# Designing a Minibinder Against an ASCH Domain-Containing Protein

The target is an ASCH domain-containing protein from Alphaproteobacteria.

Target sequence: MRMGYTGWALPEEERARLLTLVPARYERLIAHHVTREYNVPEGHPLPAATAGDVVGVVDDGEGVQALIVEIDGTTDRPDGSTNHITWSLGPGRQPVESNSVIAGYGWRPVEPVTIRLEPRFFPL

Starting design, a 70-residue minibinder: MTEAERRLEAFYREQAALKDRIEAAGGEDPALLAEFTRKSTRVMKDPELARLILRHRSRYFKIFYPFFPG

This is the structural model for those sequences.
């Protein structure tokens, strides 16, 4: 049984467009996906939504930059954490840290930008 | 040590033990992975604990890494 996570891939054309609006602050560009549910088996139902809105930004000033995404009228994941795209990372920072940066510091609202999203299973 | 720091250290010990159980079961037990994820997410979304995790990130994010790769 193959375990992974479900969510949405950020299509390359949306990624390029978003980068012109929100430049990467740190040297390691991520800008890859929105996670919905961790540690689920392959075959777990994919989310049905194919679009969302970037509604916020966060940058901790120390190497974690992320965008907040509203999908199906909510920024909440099923577990109550926050839908986001890890945008860029500085040295020694990891994508999982975006969860704590968002929870610990909140995020700044921005004028919404609608983006296309592709439901996907990502293997661990 | 503050109450928040005590809570975080207790969480760390609990999740380290659970990680050992996951590895002993072959690393793909859905119930153990779900329990690990649920407990980790509860701590990471608590604002005070999230800030403490970030303050000591080299210690606390190490426990998450194989299960939250991105």
């Amino acid at each position: 049984m193959r375990m992974g996570y479900t969510g949405w891939a950020l299509p390359e054309e949306e990624r390029a467009r978003l980068l012109t609006l929100v430049p990467a602050r740190y040297e390691r560009l991520i800008a890859h996906h929105v996670t919905r549910e961790y540690n689920v088996p392959e075959g777990h139902p994919l989310p049905a939504a194919t679009a969302g809105d970037v509604v916020g930004v966060v940058d901790d000033g120390e190497g974690v930059q992320a965008l907040i995404v509203e999908i199906d009228g909510t920024t909440d994941r099923p577990d109550g954490s926050t839908n986001h795209i890890t945008w860029s990372l500085g040295p020694g920072r990891q994508p999982v840290e975006s969860n704590s940066v968002i929870a610990g510091y909140g995020w700044r609202p921005v004028e919404p930008v609608t983006i296309r999203l592709e439901p996907r299973f990502f293997p661990l | 040590m503050t109450e928040a720091e005590r809570r975080l250290e207790a969480f760390y010990r609990e999740q380290a033990a659970l990680k050992d159980r996951i590895e002993a079961a072959g690393g793909e037990d859905p119930a153990l992975l779900a329990e690990f994820t649920r407990k980790s997410t509860r701590v990471m979304k608590d604002p005070e604990l999230a800030r403490l995790i970030l303050r000591h990130r080299s210690r606390y994010f190490k426990i998450f890494y194989p299960f939250f790769p991105g």

Every structure and every binding outcome described here was calculated by a model; none was measured in a laboratory.

## 1. p.Lys45Gly + p.Leu54Phe + p.Phe61Leu

The starting design is the first incumbent, and this candidate changes three of its helical positions. Lys45, on helix 2, hydrogen-bonds to the backbone of the target's Asp79. Leu54, on helix 3, rests against the target's Ser100, Val101 and Tyr105. Phe61, on helix 4, covers the target's Val96, Glu97 and Ser100.

The candidate is far less likely to bind, by the model, and the incumbent stays. The prediction settles on no dependable placement, so there are no new contacts to read. Glycine has no side chain with which to replace lysine's hydrogen bond, which may contribute, but the three mutations cannot be separated.

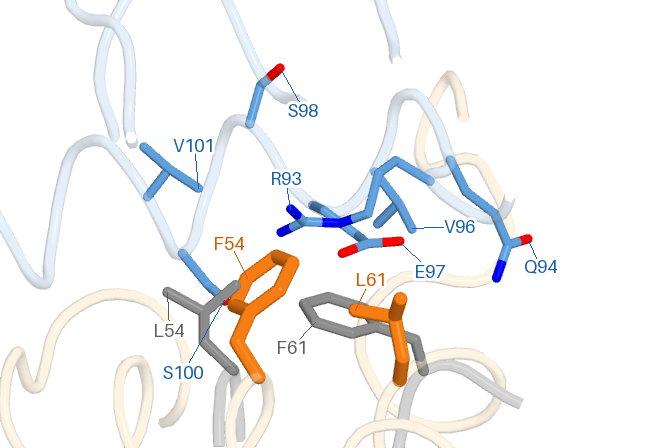
Close-up of p.Leu54Phe and p.Phe61Leu laid onto the earlier design's pose, with old side chains gray, new ones orange, and the target's residues, including Val96, Glu97, Ser100 and Val101, blue. Each close-up shows one of several predicted models, with close polar atoms joined by dashes; the description keeps to bonds found in a majority of the models.

## 2. p.Tyr60Ile

Tyr60 lies on the binder's helix 4 and makes no steady contact with the target. The mutation exchanges a large aromatic ring bearing a hydroxyl for a smaller, purely aliphatic side chain.

By the score, this candidate is superior to the incumbent and replaces it, so Ile60 is carried forward. Ile60 now sits against the target's Glu97, and the binder's Leu54 reaches that residue too. In exchange, the binder's Arg57 gives up a salt bridge with Glu97, and Phe61 leaves both Val96 and Glu97. The smaller side chain probably fits more closely here than tyrosine did.

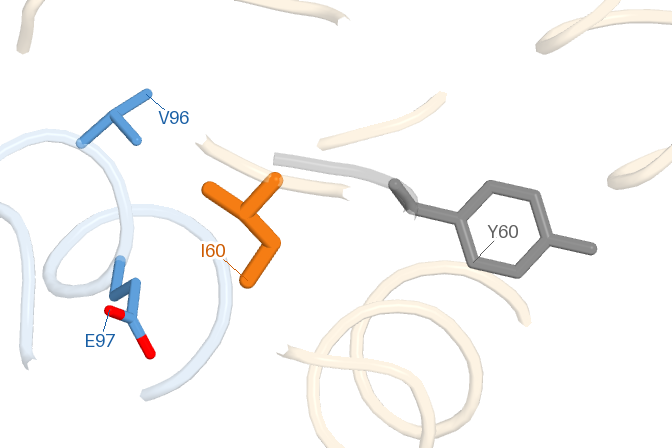
Close-up of p.Tyr60Ile beside the target's Val96 and Glu97.

## 3. p.Met44Phe

Met44, on the binder's helix 2, touches the target's Val96, Asn99 and Ser100. Phenylalanine keeps the position hydrophobic but makes it aromatic and rigid.

The model sees practically no difference in binding, and the incumbent is retained with Met44. Phe44 holds on to Val96 and Asn99 and trades Ser100 for the target's Tyr38. Around it, Phe61 recovers Val96 and Glu97, while Thr41 loses its hydrogen bond to the target's Asp79. One hydrophobic side chain seems to serve about as well as the other.

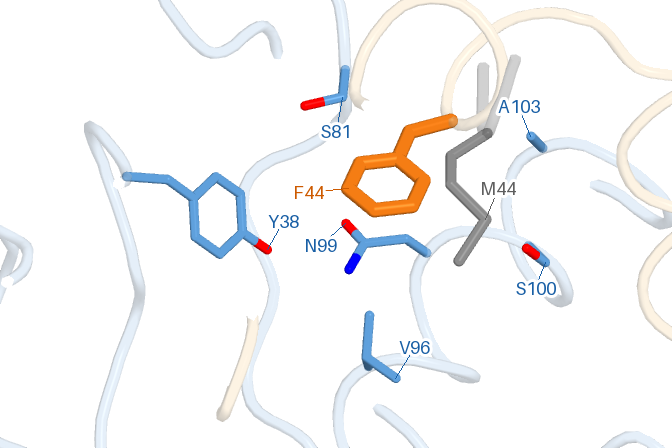
Close-up of p.Met44Phe near the target's Tyr38, Val96, Asn99 and Ser100.

## 4. p.Pro30Glu

Pro30 is on the binder's helix 2, where it leans on the target's Met3. The mutation puts a negatively charged, flexible side chain in place of a compact, nonpolar one.

In silico, the candidate performs on a par with the incumbent, which keeps its place and its proline. Glu30 still lies against Met3 and also meets the target's Pro41. Neither neighbor carries a side-chain charge, so the new carboxylate probably finds no strong partner and no strong opponent.

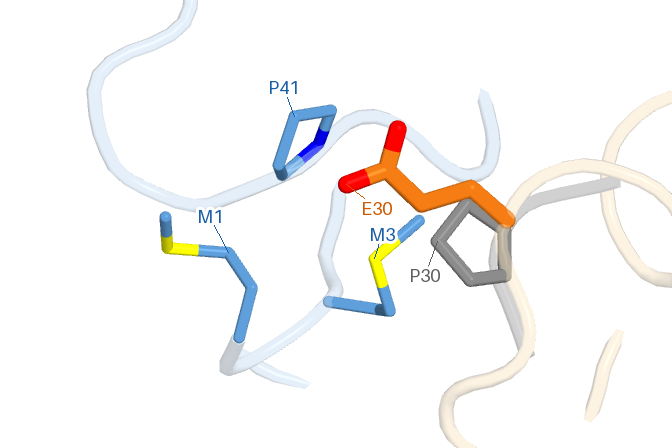
Close-up of p.Pro30Glu near the target's Met1, Met3 and Pro41.

## 5. p.Ala50Ser + p.Ile53Met

Both positions are on the binder's helix 3. Ala50 fits against the target's Ser100 and Ala103, while Ile53 only grazes Ser100. The first mutation adds a hydroxyl; the second swaps a branched hydrophobic side chain for a longer, unbranched one.

This pair outperforms the incumbent in silico, and both mutations are carried forward. Ser50 hydrogen-bonds to the target's Ser100 while still resting against it, though it no longer contacts Ala103. Met53 has no more than the marginal touch of its predecessor, and the unchanged Phe64 now meets Val96. The new polar pairing between serines is a plausible source of the gain, but the pair was not tested apart.

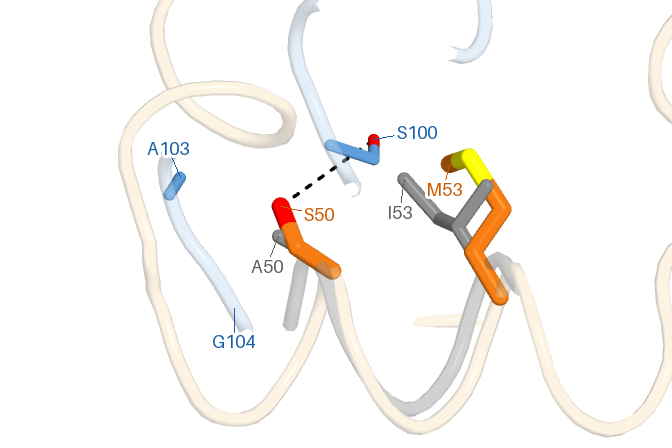
Close-up of p.Ala50Ser and p.Ile53Met near the target's Ser100, Ala103 and Gly104.

## 6. p.Glu28Arg + p.Phe64His + p.Pro69His

Glu28, in a loop of the binder, contacts the target's Met3. Phe64, on helix 4, covers Val96, and Pro69, in the C-terminal loop, lies against Tyr5 and Leu124.

The candidate is inferior by the score, and by a large margin; the incumbent remains. Arg28 merely brushes Met1 and Met3, and His64 has no steady partner on the target. His69 moves to Tyr38, packing there and forming a hydrogen bond through its own backbone. Elsewhere, the binder's Ser50 loses its hydrogen bond to Ser100, and Leu54 and Ile60 both lose Glu97. Histidine is more polar than phenylalanine and so may suit Val96 poorly, though blame cannot be divided among the three.

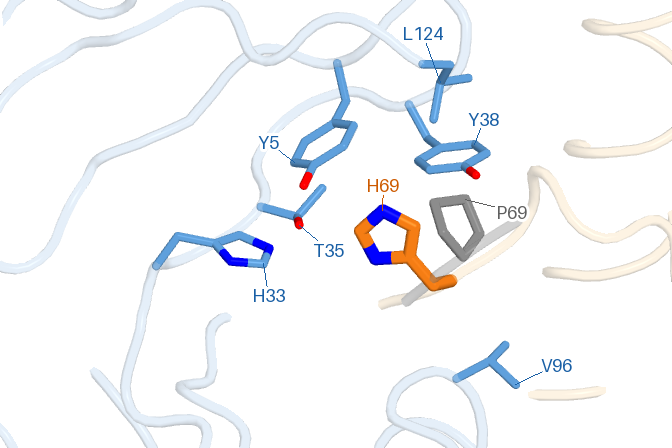
Close-up of p.Pro69His near the target's Tyr5, His33, Tyr38 and Leu124.

## 7. p.Leu33Phe + p.Leu54Met + p.Gly70Met

Leu33, on the binder's helix 2, touches the target's Met3 and Asn39. Leu54, on helix 3, contacts Glu97, Ser100, Val101 and Tyr105. Gly70, the last residue, skims several target residues, among them His33, Thr35 and Tyr38.

The model rates this candidate less likely to bind, so all three positions revert to the incumbent's residues. Phe33 adds the target's Leu124 to its neighbors, Met54 keeps all four of its own, and Met70 settles on His32 and His33. Meanwhile, the binder's Glu28 loses Met3 and Thr41 loses its hydrogen bond to Asp79. The direct contacts do not explain the decline; those two losses may play a part.

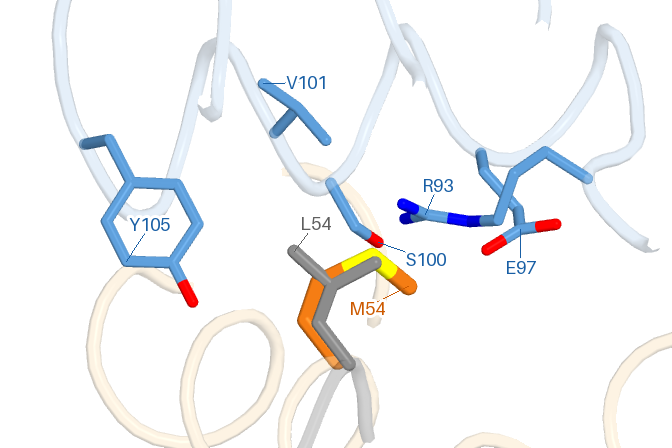
Close-up of p.Leu54Met near the target's Glu97, Ser100, Val101 and Tyr105.

## 8. p.Lys45Arg + p.Arg57Ser

Lys45 hydrogen-bonds to the backbone of the target's Asp79 and packs against Gly80 and Ser81. Arg57, on the binder's helix 4, forms a salt bridge with the target's Glu62 and lies along Arg93, despite their like charges. One mutation preserves positive charge; the other removes it.

By the model, the candidate is far less likely to bind than the incumbent, which stands. No reliable placement emerges. Serine is short and uncharged and cannot form the salt bridge to Glu62, a likely handicap, although the arginine at 45 was changed at the same time.

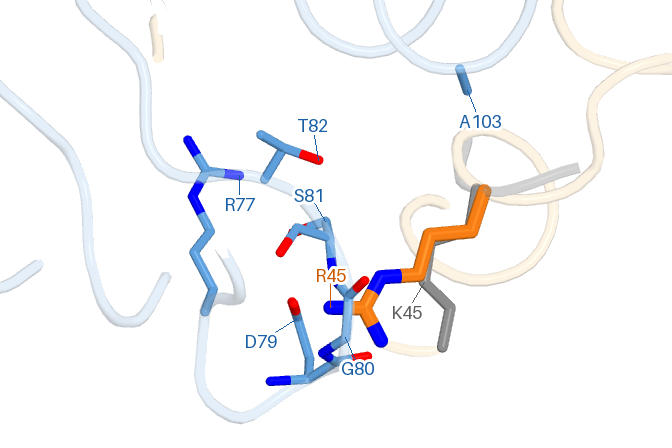
Close-up of p.Lys45Arg laid onto the earlier design's pose, near the target's Asp79, Gly80 and Ser81.

## 9. p.Lys45Tyr + p.Leu54Tyr

The same lysine, with its grip on the target's Asp79 loop, is here replaced by tyrosine. So is Leu54, which covers the target's Glu97, Ser100, Val101 and Tyr105.

The double mutant underperforms the incumbent heavily in silico and is set aside. Yet Tyr45 gains hydrogen bonds to Asp79 and Ser81 and also touches Asn99. Tyr54 turns to Glu62, with a hydrogen bond, and to Arg93, abandoning all four of leucine's neighbors. The binder's Thr41 loses Asp79, and Ser50 its hydrogen bond to Ser100. New polar contacts evidently do not make up for what is lost, perhaps because the larger, more polar tyrosine leaves Val101 and Tyr105 uncovered.

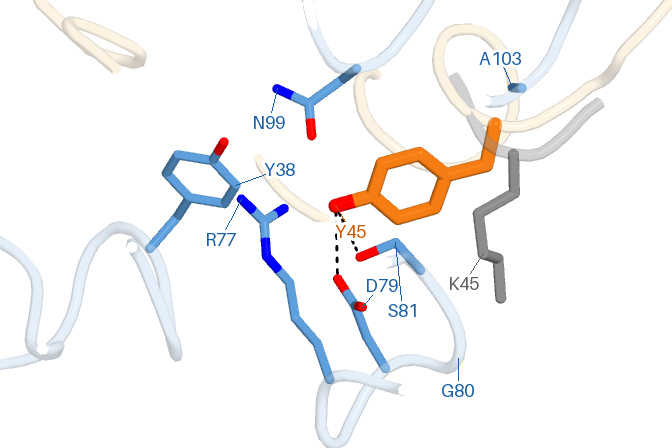
Close-up of p.Lys45Tyr near the target's Asp79, Gly80, Ser81 and Asn99.

## 10. p.Arg57Glu

This single mutation reverses the charge at position 57, where the binder's arginine pairs with the target's Glu62 and packs along Arg93.

The outcome is a large drop: the candidate is much less likely to bind, by the model, and Arg57 is kept. The prediction offers no trustworthy pose. With no other mutation present, the loss belongs to this position. A glutamate cannot form a salt bridge with Glu62 and would probably be repelled by it.

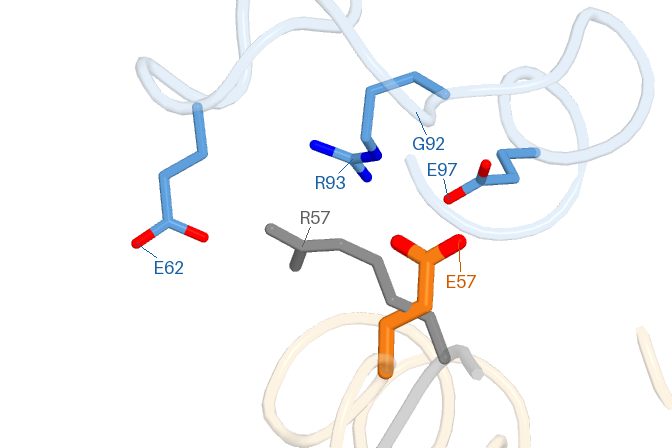
Close-up of p.Arg57Glu laid onto the earlier design's pose, near the target's Glu62, Arg93 and Glu97.

## 11. p.Arg51Gln + p.Phe64Trp + p.Phe68Tyr

Arg51, on the binder's helix 3, hydrogen-bonds to the backbone of the target's Gly104 and packs against Tyr105. Phe64, on helix 4, meets Val96, and Phe68, in the C-terminal loop, meets Tyr38 and Val96.

This candidate is inferior by the score, and the incumbent holds. All three new side chains reproduce the main contacts of the old ones. The differences lie elsewhere: the binder's Ser50 gives up its hydrogen bond to Ser100 for contact with Ala103, and Leu54 and Ile60 both part from Glu97. Those shifts may matter, but the contacts do not show which mutation causes them.

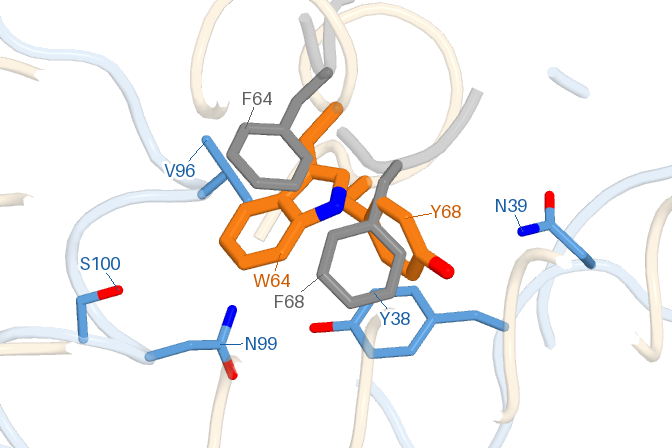
Close-up of p.Phe64Trp and p.Phe68Tyr near the target's Tyr38, Val96 and Asn99.

## 12. p.Leu33Arg + p.Arg57Ser

Leu33 is in contact with the target's Met3 and Asn39; Arg57 holds its salt bridge to Glu62. The candidate thus introduces a positive charge at one position and removes one at another.

It falls far below the incumbent by the score and is not adopted. Again the model finds no dependable pose. Losing the charge that pairs with Glu62 is a likely factor, as is placing a charged side chain beside nonpolar Met3, but this pair cannot apportion the damage.

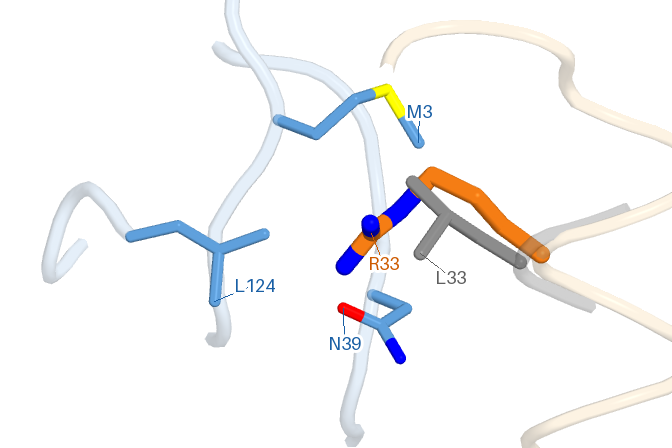
Close-up of p.Leu33Arg laid onto the earlier design's pose, near the target's Met3, Asn39 and Leu124.

## 13. p.Arg51Tyr + p.Arg57Lys + p.Pro69Leu

Arg51 supplies the hydrogen bond to the backbone of the target's Gly104, Arg57 the salt bridge to Glu62, and Pro69 contacts with Tyr5 and Leu124. Lysine retains the positive charge at 57, while tyrosine removes the one at 51.

The model makes this candidate far less likely to bind, and the incumbent is unchanged. There is no reliable pose to interpret. Tyrosine lacks arginine's charge and reach, which may weaken the hold on Gly104; whether lysine alone could replace Arg57 remains open.

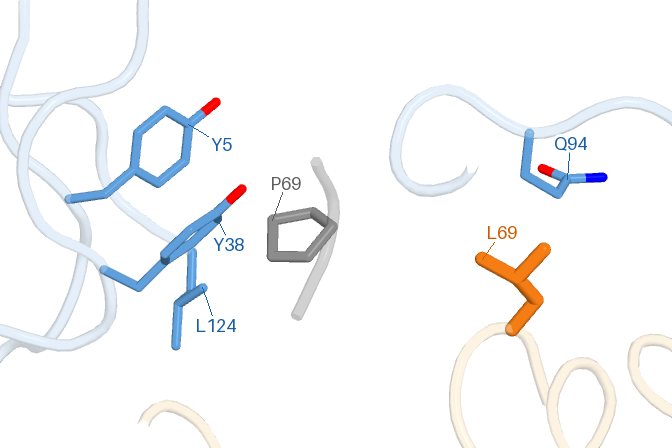
Close-up of p.Pro69Leu laid onto the earlier design's pose, near the target's Tyr5, Tyr38 and Leu124.

## 14. p.Tyr12Phe + p.Met44Phe + p.Phe61Lys

Tyr12, on the binder's helix 1, has no steady contact with the target. Met44 touches Val96 and Asn99, and Phe61 now lies against Gln94. The methionine mutation returns here in new company.

The candidate outperforms the incumbent in silico, and all three mutations are carried forward. Phe12 remains away from the target, Phe44 keeps both neighbors, and Lys61 stays on Gln94. The binder's Phe67 newly reaches Asn39 and Leu124, while Thr41 exchanges its hydrogen bond to Asp79 for contact with Tyr38, and Phe64 leaves Val96. Lysine may suit polar Gln94 better than phenylalanine did, but the trio's gain cannot be assigned to one member.

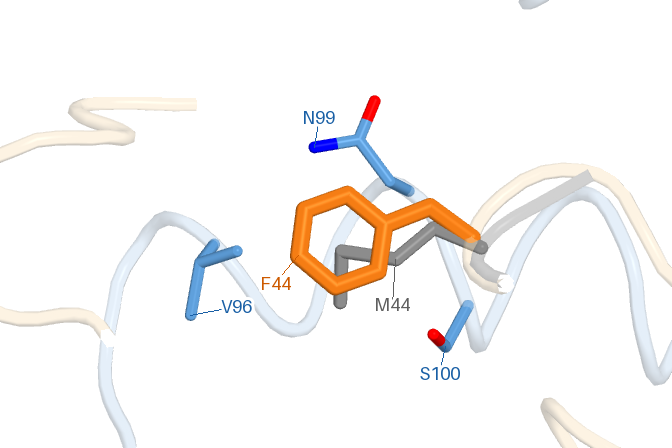
Close-up of p.Met44Phe near the target's Val96, Asn99 and Ser100.

## 15. p.Lys45Met + p.Asp46Glu

Lys45 still hydrogen-bonds to the backbone of the target's Asp79 and packs on Gly80 and Ser81. Its loop neighbor Asp46 just reaches Ala103. Methionine removes the charge at 45; glutamate preserves the one at 46.

The score barely separates this candidate from the incumbent, which is retained. Met45 loses the hydrogen bond but lies against Asp79, Gly80 and Ser81, while Glu46 has no steady contact. Methionine's hydrophobic packing may offset the missing hydrogen bond.

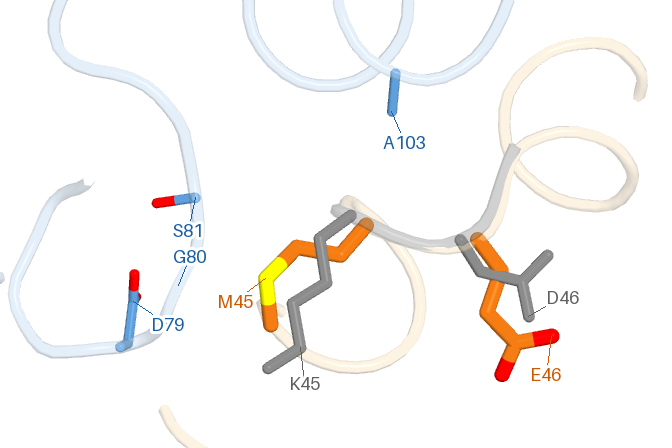
Close-up of p.Lys45Met and p.Asp46Glu near the target's Asp79, Gly80, Ser81 and Ala103.

## 16. p.Glu28Met

Glu28, in the binder's loop before helix 2, rests on the target's Met3. Methionine replaces its charge with a hydrophobic side chain.

Binding is predicted to be essentially unchanged, and the incumbent keeps Glu28. Met28 moves from Met3 to the neighboring Met1. One modest contact replaces another, which probably explains the near tie.

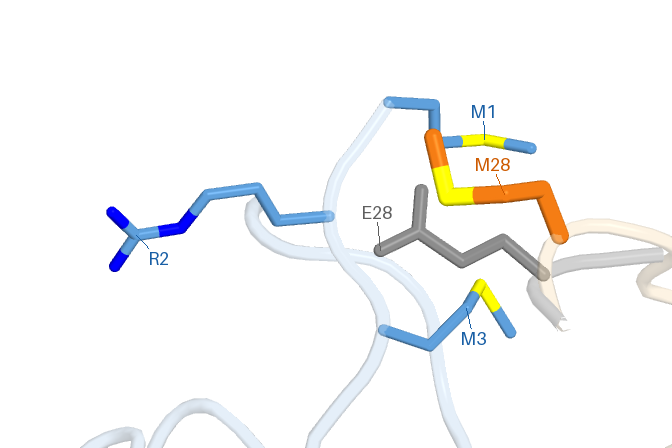
Close-up of p.Glu28Met near the target's Met1, Arg2 and Met3.

## 17. p.Leu54Gln

Leu54 contacts the target's Glu97, Ser100, Val101 and Tyr105. Glutamine is similar in size but ends in a polar amide.

Alone, this mutation makes the candidate less likely to bind, by the model, so Leu54 stays. Gln54 retains only Tyr105. The binder's Ser50 also loses its hydrogen bond to Ser100, and Thr41 and Phe67 lose Tyr38 and Asn39, respectively. A polar amide is probably a poor substitute for leucine beside Val101.

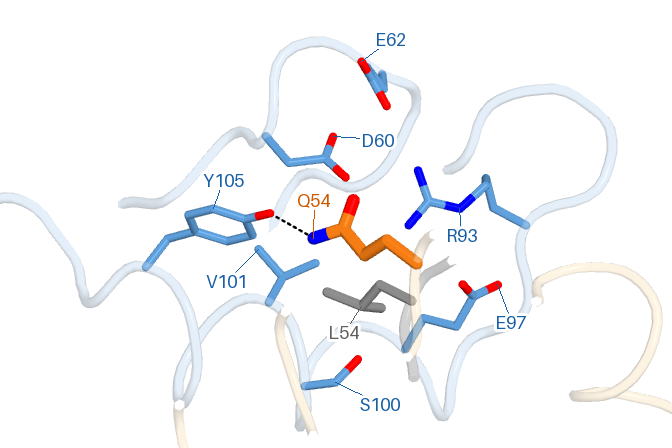
Close-up of p.Leu54Gln near the target's Glu97, Ser100, Val101 and Tyr105.

## The final design

The best design overall is the one that emerged from candidate 14. It differs from the start by p.Tyr12Phe + p.Met44Phe + p.Ala50Ser + p.Ile53Met + p.Tyr60Ile + p.Phe61Lys, and is far more likely to bind than the start, by the model.

Final sequence: MTEAERRLEAFFREQAALKDRIEAAGGEDPALLAEFTRKSTRVFKDPELSRLMLRHRSRIKKIFYPFFPG

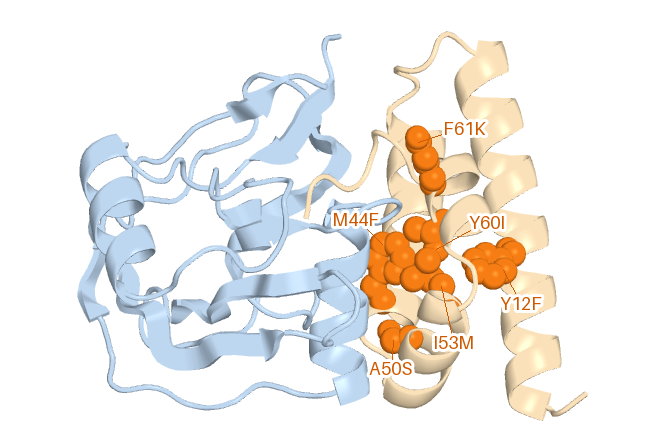
The whole final complex, with the target pale blue, the binder pale orange, and the side chains that differ from the start shown as orange spheres.

## What this target wants from a binder

The predictions favor a binder whose helices 3 and 4 cover the target's helical surface from Val96 to Tyr105. Position 54 calls for leucine: glutamine alone is worse, and phenylalanine, methionine and tyrosine appear only in losing combinations. Position 57 calls for arginine, facing Glu62. Reversing its charge is severely penalized, and serine and lysine fare no better in company, though neither was tested alone.

Isoleucine at 60 is favored over tyrosine on its own evidence. Serine at 50 gains a hydrogen bond to Ser100, but its benefit is tied to methionine at 53. Lysine at 61 belongs to a winning trio, so its share is likewise uncertain. Position 44 needs a hydrophobic side chain, and methionine and phenylalanine score alike when exchanged alone.

At the target's Asp79 loop, lysine at 45 is a sound choice but perhaps not essential, since methionine, paired with a mutation at 46, scores about the same. Positions 28 and 30, near Met3, tolerate single changes in charge. Leu33, Arg51, Phe64, Phe68, Pro69 and Gly70 changed only in losing combinations, so keeping them is prudent rather than proven. Above all, the predictions advise against a negative charge opposite Glu62, a polar side chain in place of Leu54, and counting new hydrogen bonds as gains without checking which contacts they displace.